Biochemist: The target is a Rad60/SUMO-like domain-containing protein from the plant group Pentapetalae, and the binder is an antibody Fv.

Target sequence: MVRAVEESVRKDLDAALQSSPKSVAKEPVEPPPSDREKLVISIQDKDGLKQFRVYMDDKFERLFKMYADRIKVDTKNLVFCFDGDKINPAATPNSLEMEENDIIEVHVKST

Starting binder: VH: QVQLKQSDAELVKPGASVKISCKASGYTFTKFRIHWVKQKPEQGLDWIGYIRIDNGRTKYNEKFKDKVTLTADKSSSTASMHLNSLTSEDSAVYFCKRNEFDEIYWGQGTTLTVSS VL: DILMTQSHKFMSTSVGDRVSITCKASQDISDFLAWYQQKPGRSPKVLIYSATSRHTGVPDRFTGSGSGTDFTLTISNVQSEDLTDYFCQQSFELPWTFGVGTKLELK

Computed backbone of the complex, before any changes:
């Protein structure tokens, strides 16, 4: 009984916030904080730019593997750089403070 | 011919502020971030922080965040490090540094001496 | 912070010898390691990047090896101009950290 009343009150509060007639289209309605933000970044190699949509909190190791698989090269033979600095695969777009359309440069290691 | 030319040596009093500059040439200044490094004899090197030239964003080593402010001027291709509230512990050689994959460029260093 | 340890502050050698300078990281840094040479009063000069890749123009007698936590700079056929300071730097995570250096001296 008490749980149903508390849940009902919470739903009414959420509905009130949702139904506010403020010009919220210009101001974002605060959604649940569970949405993961994505970013479009480019990987540039000698053949051009390749774009990827990635989560801001995903480690680069996933992106680098996807890229390496796409061009059929072992990631061990590649070096990825952002603003000239080699990227740690355990880093994330968040930790590097990347912005939309930032470019990662990829290079082949000398042997 | 990438070059990072730093400002001349400074002799300053405790409590003062100083600006150390790093003028870049031979490349597109906005394409690469500038790092700063402190070197004291026998204590080695400390990474101070960087500035992204394209957007002005900075990242600081926690031990320097209250001491240092990094800026850049795109029109003169110059990155600058501002040090405040100087003490004798700030006496060191300071380097600016820029990486590009397999190329690593250092400025010539700027000696700061803080003395009464 | 990742601690970079060079166990020997000084090493003695002779011209023509082979010497190895070591650097140990306090955690796995993969191949995110560079070796620098620094002469007195000058800025550092990169010798090796990515643990094993020789920078352009660096003589073949300089070789980098290792991965993870244990790294070695080997100088074969030591020349008189090689008798100076060497230090490592990790670039795996911020803050970037440096070994305190090893000074190579004439025996």
């Amino acid at each position: 009984m008490v749980r149903a009343v508390e849940e009902s009150v919470r739903k009414d509060l959420d509905a009130a916030l949702q139904s506010s007639p403020k010009s919220v289209a210009k101001e974002p309605v605060e959604p649940p904080p569970s949405d993961r933000e994505k970013l479009v970044i480019s990987i540039q190699d000698k053949d051009g730019l390749k774009q990827f949509r990635v989560y801001m909190d995903d480690k680069f190791e996933r992106l680098f593997k996807m890229y390496a698989d796409r061009i059929k090269v072992d990631t061990k033979n590649l070096v990825f750089c952002f603003d000239g600095d080699k990227i740690n695969p355990a880093a994330t777009p968040n930790s590097l403070e990347m912005e939309e359309n930032d470019i990662i440069e990829v290079h082949v290691k000398s042997t | 011919q990438v070059q990072l030319k730093q400002s001349d040596a400074e002799l300053v009093k405790p409590g003062a502020s100083v600006k150390i500059s790093c003028k870049a040439s031979g490349y597109t200044f906005t394409k690469f971030r500038i790092h700063w490094v402190k070197q004291k004899p026998e204590q080695g090197l400390d990474w101070i922080g960087y500035i992204r030239i394209d957007n002005g964003r900075t990242k600081y080593n926690e031990k320097f965040k209250d001491k240092v402010t990094l800026t850049a001027d795109k029109s003169s291709s110059t990155a600058s490090m501002h040090l405040n509230s100087l003490t004798s512990e700030d006496s060191a050689v300071y380097f600016c540094k820029r990486n590009e994959f397999d190329e690593i460029y250092w400025g010539q260093g700027t000696t700061l001496t803080v003395s009464s | 912070d990742i601690l970079m340890t060079q166990s020997h502050k000084f090493m003695s050698t002779s011209v023509g010898d082979r010497v190895s300078i070591t650097c140990k990281a306090s955690q796995d840094i993969s191949d995110f390691l560079a070796w620098y040479q620094q002469k007195p009063g000058r800025s550092p000069k990169v010798l090796i990047y990515s643990a094993t890749s020789r920078h352009t123009g660096v003589p073949d007698r300089f070789t980098g090896s290792g991965s993870g936590t244990d790294f070695t700079l080997t100088i074969s056929n030591v020349q008189s101009e090689d008798l100076t300071d060497y230090f490592c730097q990790q670039s795996f995570e911020l803050p970037w950290t440096f070994g305190v250096g090893t000074k190579l001296e004439l025996k």

Where do they meet?

Structural biologist: Mainly on two target loop stretches, F82 to P89 and E97 to D102, both rich in acids, beside strand residues V79, C81 and H107. All structures and binding outcomes here are computed, with nothing measured in a laboratory. Numbering runs sequentially along each chain. Binder residues are called heavy or light, and the rest are the target's.

Biochemist: The first step is heavy F101S with light D31Q. Heavy F101 rests against V79, C81 and H107 and makes a backbone hydrogen bond with G84, while light D31 forms salt bridges with K86 and K109. Can you tell me whether this damages the interface?

Structural biologist: Yes, binding likely suffers badly, and no reliable pose emerges. Losing the ring, the charge or both could be responsible.

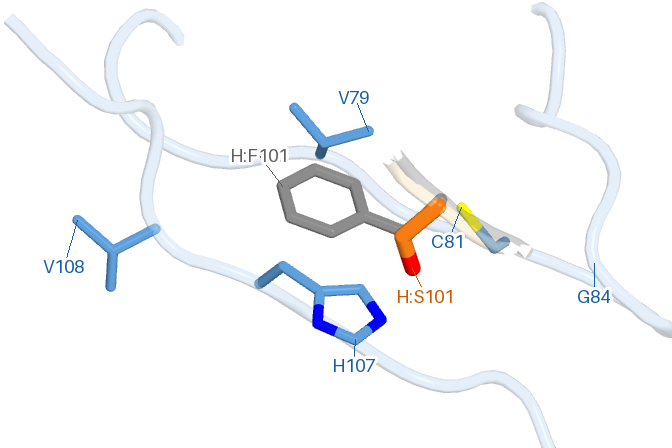
Heavy F101S is overlaid on the earlier pose near V79, C81 and H107, with the old side chain gray, the new one orange and target residues blue. The close-ups each come from a single predicted structure, whose polar contacts are dashed; some don't hold up in repeat predictions, and the text doesn't count them.

Biochemist: Light S50 hydrogen-bonds to K86, and light F92 lies against N88, bonding to it through its backbone. Would you expect light S50A/F92Q to loosen the hold?

Structural biologist: Yes, the predicted hold loosens greatly, leaving the placement uncertain. Removing both a hydroxyl and a ring may leave that loop poorly supported.

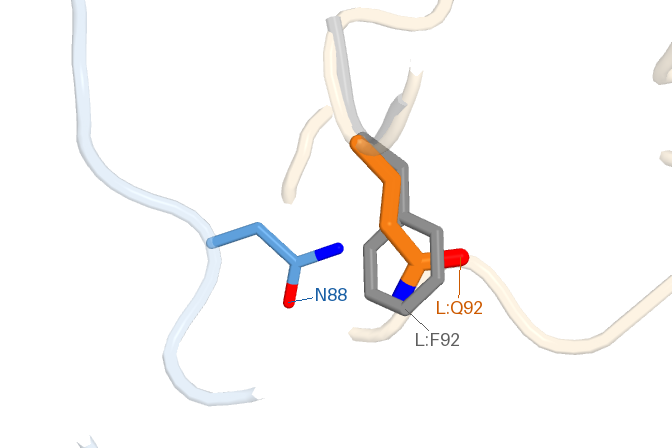
Light F92Q is shown beside N88.

Biochemist: Heavy F101K with light S50A replaces the ring over V79, C81 and H107 and the hydroxyl at K86. Is binding better, or not?

Structural biologist: It's predicted to be far worse, with no dependable pose. A charged lysine probably suits that largely nonpolar patch poorly, though light S50A may contribute.

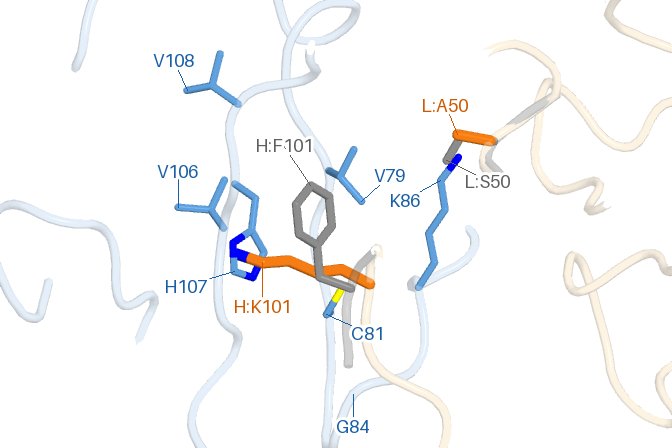
Heavy F101K and light S50A are overlaid on the earlier pose near V79, C81, K86 and H107.

Biochemist: Heavy F101Y changes that same ring, and light F32L replaces one spanning K86 to P89. Do they together improve recognition?

Structural biologist: No, predicted recognition is about the same, so the starting design remains our baseline. Tyrosine keeps the old ring's contacts, while leucine reaches only K86 and N88, apparently enough in this pairing.

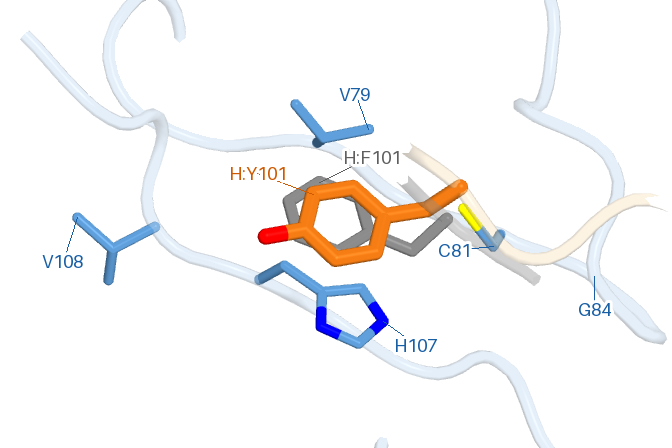
Heavy F101Y is shown with V79, C81 and H107.

Biochemist: Heavy N55 hydrogen-bonds to E99, and heavy N99 to D85. Does heavy N55T/N99Q damage the interface?

Structural biologist: Yes, binding likely suffers severely, and there's no trustworthy pose to inspect. Both substitutions stay polar, but their altered reach may spoil the hydrogen bonds.

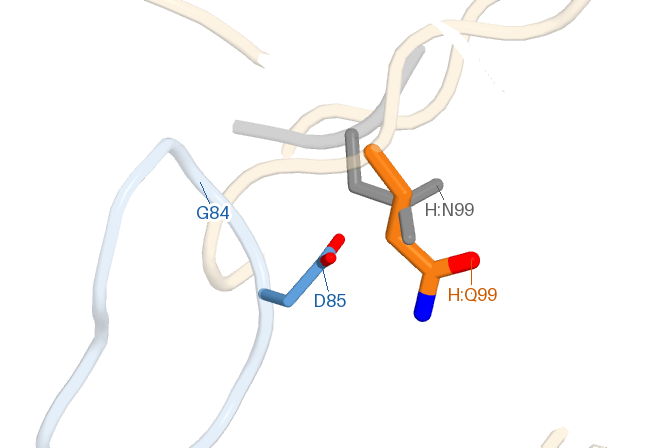
Heavy N99Q is overlaid on the earlier pose beside G84 and D85.

Biochemist: Heavy R33 forms salt bridges with D83 and D85, and heavy H35 hydrogen-bonds to D85. Would heavy R33Y/H35Y loosen the hold?

Structural biologist: Yes, a much weaker hold is expected, without a clear pose. Two bulky neutral rings may crowd these acids while leaving their charge unbalanced.

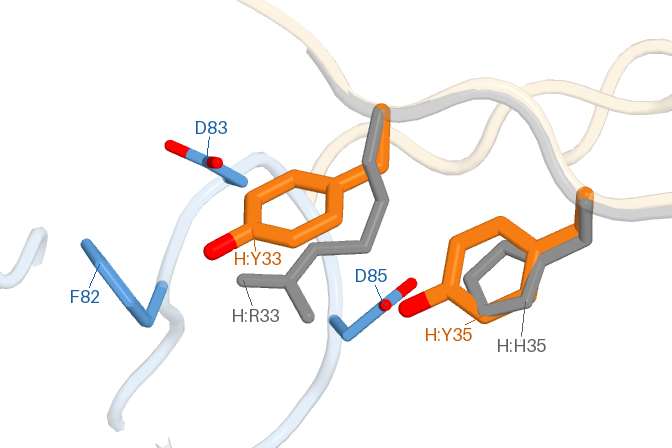
Heavy R33Y/H35Y is overlaid on the earlier pose near F82, D83 and D85.

Biochemist: Heavy R33L with light F32Y changes that partner of D83 and D85 and the ring along K86 to P89. Is binding better?

Structural biologist: No, it's predicted to be worse. Leucine still touches D83, and tyrosine adds a hydrogen bond to the I87 backbone, but the lost salt bridges probably outweigh that.

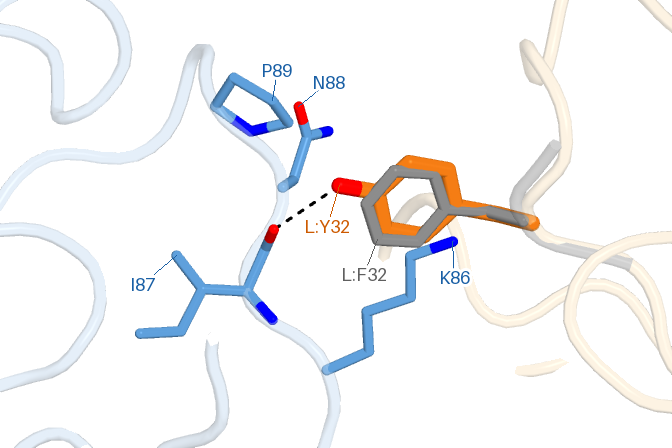
Light F32Y is shown with K86, I87, N88 and P89.

Biochemist: Heavy R52 touches F82, pairs with D83 and D102 and bonds to the E97 backbone. Light D31 pairs with K86 and K109. Does heavy R52P with light D31G improve recognition?

Structural biologist: No, modelled recognition worsens. Proline only grazes D83, glycine finds no stable partner, and the binder shifts. Some new contacts form elsewhere, but they seem insufficient to replace the lost charge pairs.

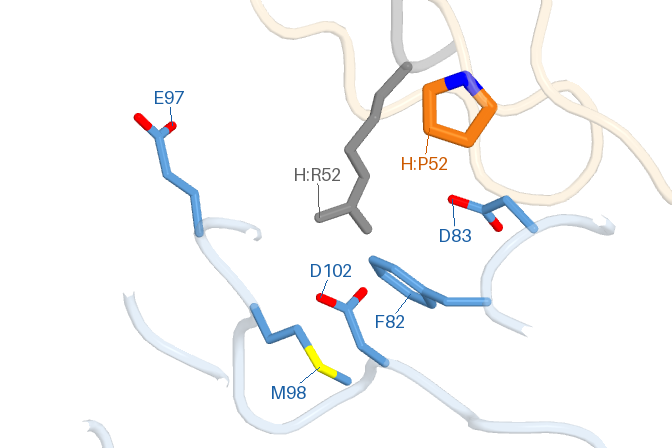
Heavy R52P is shown with F82, D83, E97 and D102.

Biochemist: Heavy R33Y/Y50F replaces the arginine at D83 and D85 and a tyrosine just brushing L96 and E97. Is the interface damaged?

Structural biologist: Yes, binding likely suffers greatly, and no pose is convincing. Every step removing heavy R33 so far fares poorly, which implicates the arginine without isolating it.

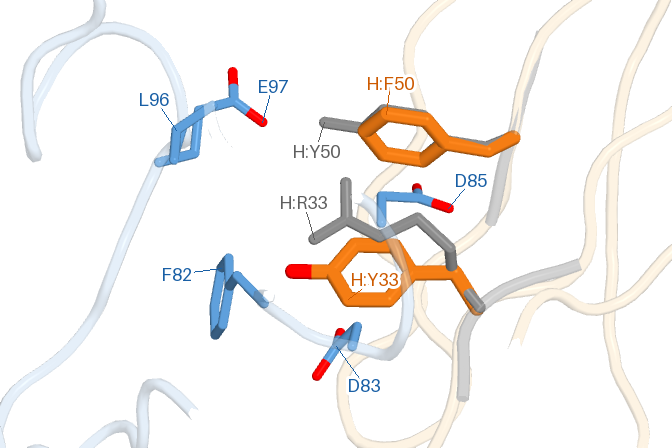
Heavy R33Y/Y50F is overlaid on the earlier pose near D83, D85, L96 and E97.

Biochemist: Light D31 pairs with K86 and K109, while light Y49, in the framework, hardly reaches S110. Would light D31W/Y49R loosen the hold?

Structural biologist: Yes, the predicted hold loosens sharply, with the pose unresolved. Removing an acid and adding a positive charge near the target's lysines is plausibly unfavorable.

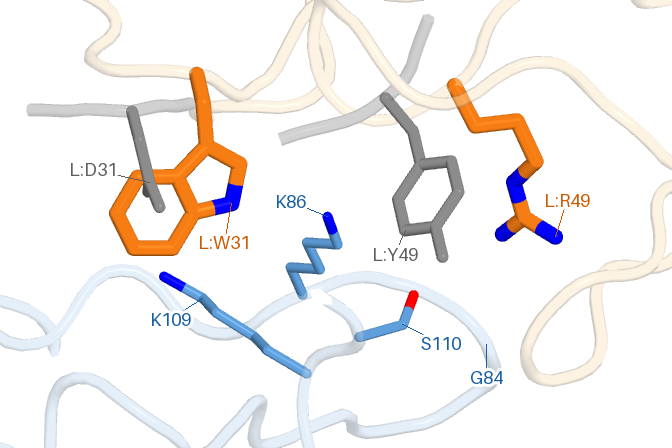
Light D31W/Y49R is shown with K86, K109 and S110.

Biochemist: Heavy R57 forms a salt bridge with E99, and heavy F101 covers V79, C81 and H107. Is binding better after heavy R57V/F101Y, or not?

Structural biologist: Better, the prediction says, and this becomes the baseline. Valine settles against E97, tyrosine against V79 and H107, and heavy K59 gains a salt bridge to E97. That bridge also appears in the earlier heavy F101Y step, so the valine's packing may matter, but neither substitution is tested alone.

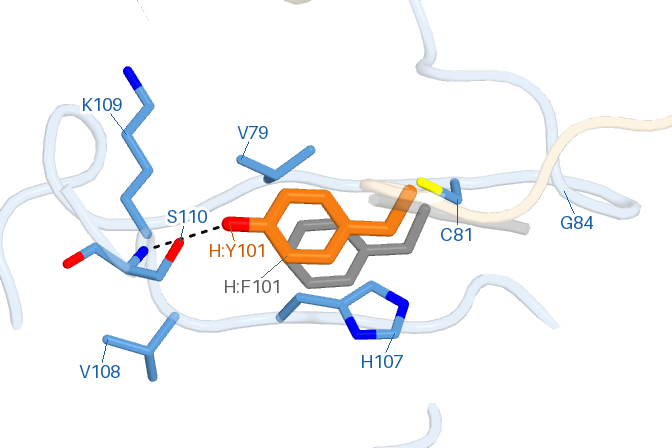
Heavy F101Y is shown with V79, C81, H107 and V108.

Biochemist: Heavy F32 leans on G84, and light Y49 now has no persistent contact. Does heavy F32M with light Y49M improve recognition?

Structural biologist: No, predicted recognition is essentially unaffected, and the baseline stays. Neither methionine steadily engages the target, suggesting that this ring's contact with G84 is dispensable.

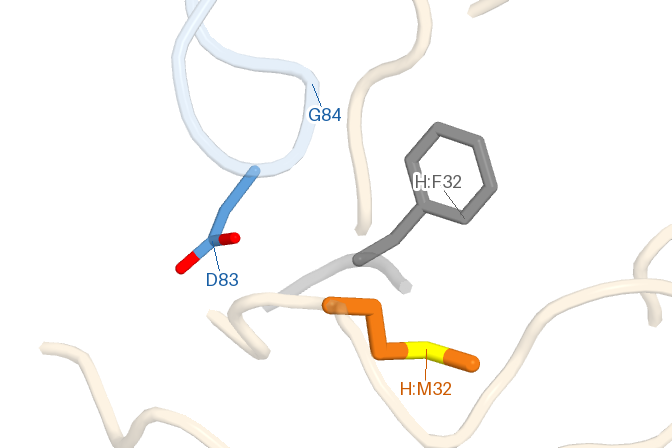
Heavy F32M is shown beside D83 and G84.

Biochemist: Heavy N55 bonds to E99, and heavy Y101 sits against V79 and H107. Does heavy N55K/Y101Q damage the interface?

Structural biologist: Yes, binding likely suffers, although lysine pairs with E99 and D102 and glutamine reaches V79, C81 and H107. Glutamine may cover that patch less well than a ring, and light D31 and light F32 both lose their contacts with K86.

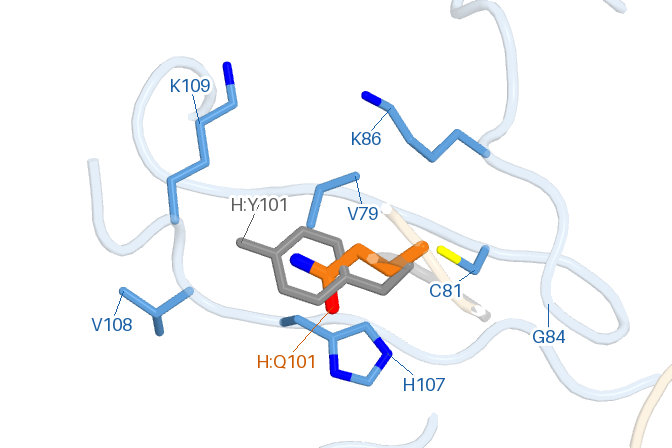
Heavy Y101Q is shown with V79, C81, K86 and H107.

Biochemist: Heavy F32 rests on G84, which heavy E100 only skims. Would you expect heavy F32Y/E100G to loosen the hold?

Structural biologist: No, the predicted hold tightens, and both join the baseline. Tyrosine contacts D83 and G84, and glycine makes a backbone hydrogen bond with G84. Heavy R33 trades its D85 salt bridge for one with E97, to which heavy Y50 now bonds too. Dropping an acidic side chain may let the backbone approach this acidic loop, though the credit can't be divided.

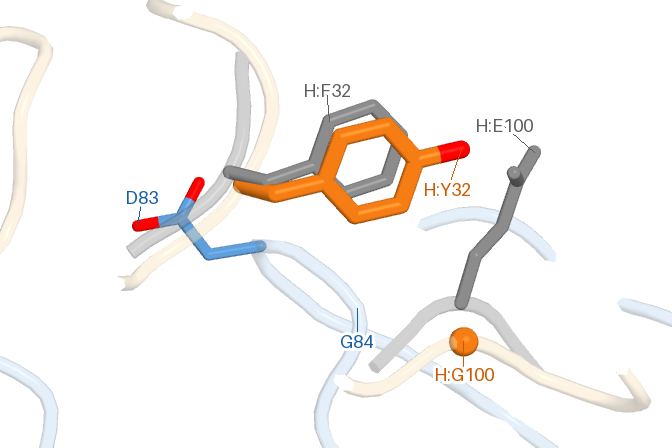
Heavy F32Y/E100G is shown near D83 and G84, with the old binder overlaid on the new pose.

Biochemist: Heavy Y32 now contacts D83 and G84, and light F32 still spans K86 to P89. Does heavy Y32R with light F32N improve recognition?

Structural biologist: No, computed recognition is far worse. Arginine gains a salt bridge to E105, but asparagine holds only K86, and the new bonds to E97 disappear. Polar contacts seem a poor exchange for these rings' packing.

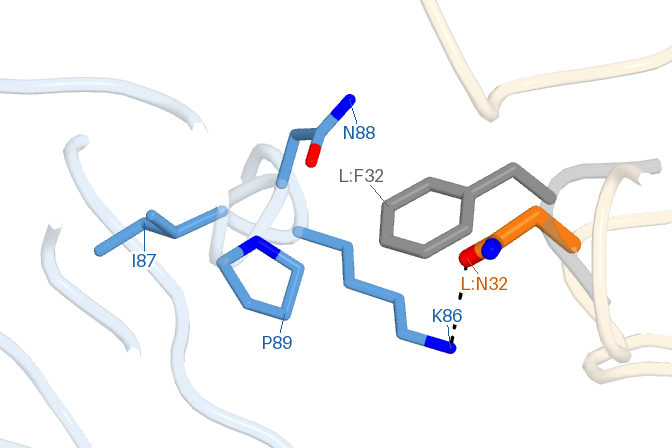
Light F32N is shown with K86, I87, N88 and P89.

Biochemist: Heavy G100 bonds to G84. Heavy Y101, in this baseline, covers V79, C81 and H107 and hydrogen-bonds to the V108 backbone. Does heavy G100E/Y101F damage the interface?

Structural biologist: Yes, binding likely suffers. Phenylalanine keeps the packing and takes up a backbone bond with G84, but the V108 bond goes, and glutamate scarcely contacts G84. The missing hydroxyl or the restored acid could explain it.

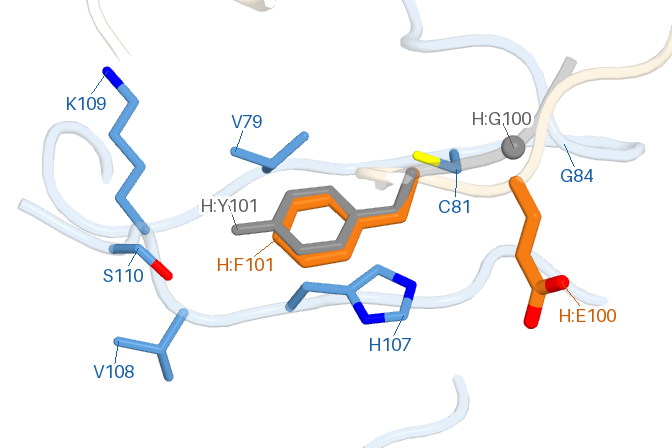
Heavy G100E/Y101F is shown with V79, G84, H107 and V108.

Biochemist: Heavy R33 pairs with D83 and E97 and bonds to the L96 backbone, while heavy D54 sits near the like charges of E99 and D102. Would heavy R33Y/D54N loosen the hold?

Structural biologist: Yes, the modelled hold loosens greatly. Tyrosine fits against F82, D83 and D85 and keeps the L96 bond, and asparagine removes the like-charge pairing. Apparently that cannot offset losing the salt bridges and heavy Y50's grip on E97.

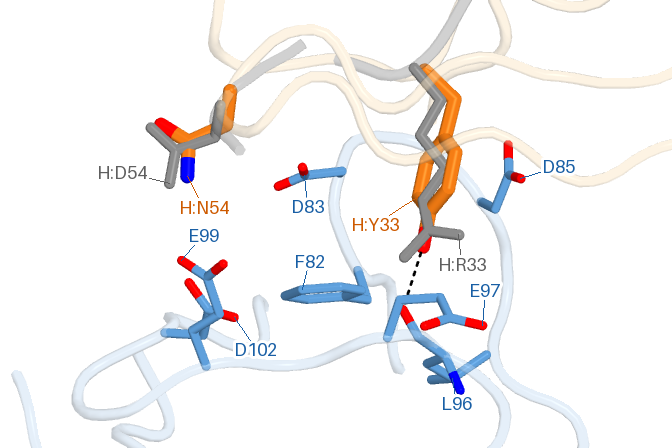
Heavy R33Y/D54N is shown with D83, D85, E97, E99 and D102.

Biochemist: Heavy N99 bonds to D85, and heavy Y101 covers the strand patch and bonds to V108. Is binding better after heavy N99S/Y101F?

Structural biologist: No, it's predicted to be worse. Serine bonds to the D83 backbone instead, and phenylalanine touches V79, C81 and K86, giving up H107 and V108. Either the shorter reach or the lost hydroxyl may be the cost.

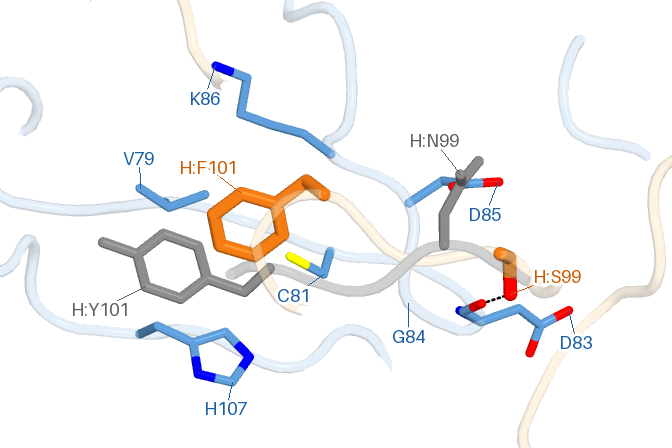
Heavy N99S/Y101F is shown near V79, D83, D85 and H107, with the old binder overlaid on the new pose.

Biochemist: Which design comes out best overall?

Structural biologist: The one carrying heavy F32Y/R57V/E100G/F101Y, with the light chain unchanged. It is predicted to bind far better than the start, and its interface is modelled with confidence.

Final sequence: VH: QVQLKQSDAELVKPGASVKISCKASGYTFTKYRIHWVKQKPEQGLDWIGYIRIDNGVTKYNEKFKDKVTLTADKSSSTASMHLNSLTSEDSAVYFCKRNGYDEIYWGQGTTLTVSS VL: DILMTQSHKFMSTSVGDRVSITCKASQDISDFLAWYQQKPGRSPKVLIYSATSRHTGVPDRFTGSGSGTDFTLTISNVQSEDLTDYFCQQSFELPWTFGVGTKLELK

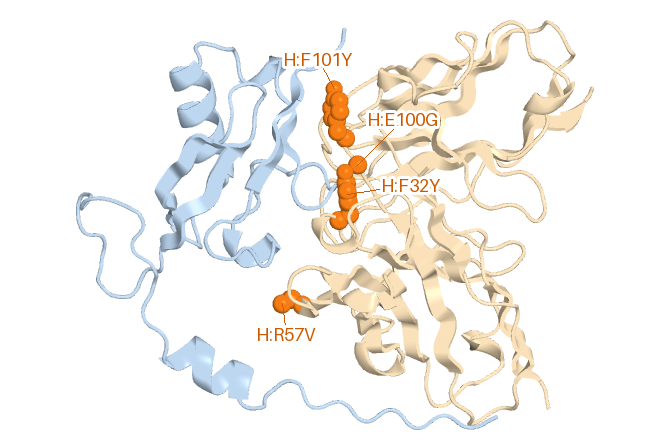
The whole final complex shows the target in pale blue and the binder in pale orange, with side chains that differ from the start as orange spheres.

Biochemist: So what does this target want from a binder?

Structural biologist: The substitutions come in pairs, so individual preferences are inferences. The predictions favor arginines at heavy 33 and 52, facing D83, E97 and D102, with heavy H35 and heavy N99 hydrogen-bonding to D85. They favor a ring at heavy 101 over V79, C81 and H107, preferably tyrosine, which can also bond to V108. Alongside go tyrosine at heavy 32 and glycine at heavy 100 by G84, and valine at heavy 57 against E97.

On the light chain, they favor keeping the acid at light 31 for K86 and K109, the hydroxyl at light 50, and nonpolar bulk at light 32 and 92 along K86 to P89. They disfavor neutral replacements for the two arginines, nonaromatic polar residues at heavy 101, and changes of reach at heavy 99. Extra positive charge is no shortcut on this acidic site, since variants that gain salt bridges while giving up aromatic rings are still predicted to bind worse.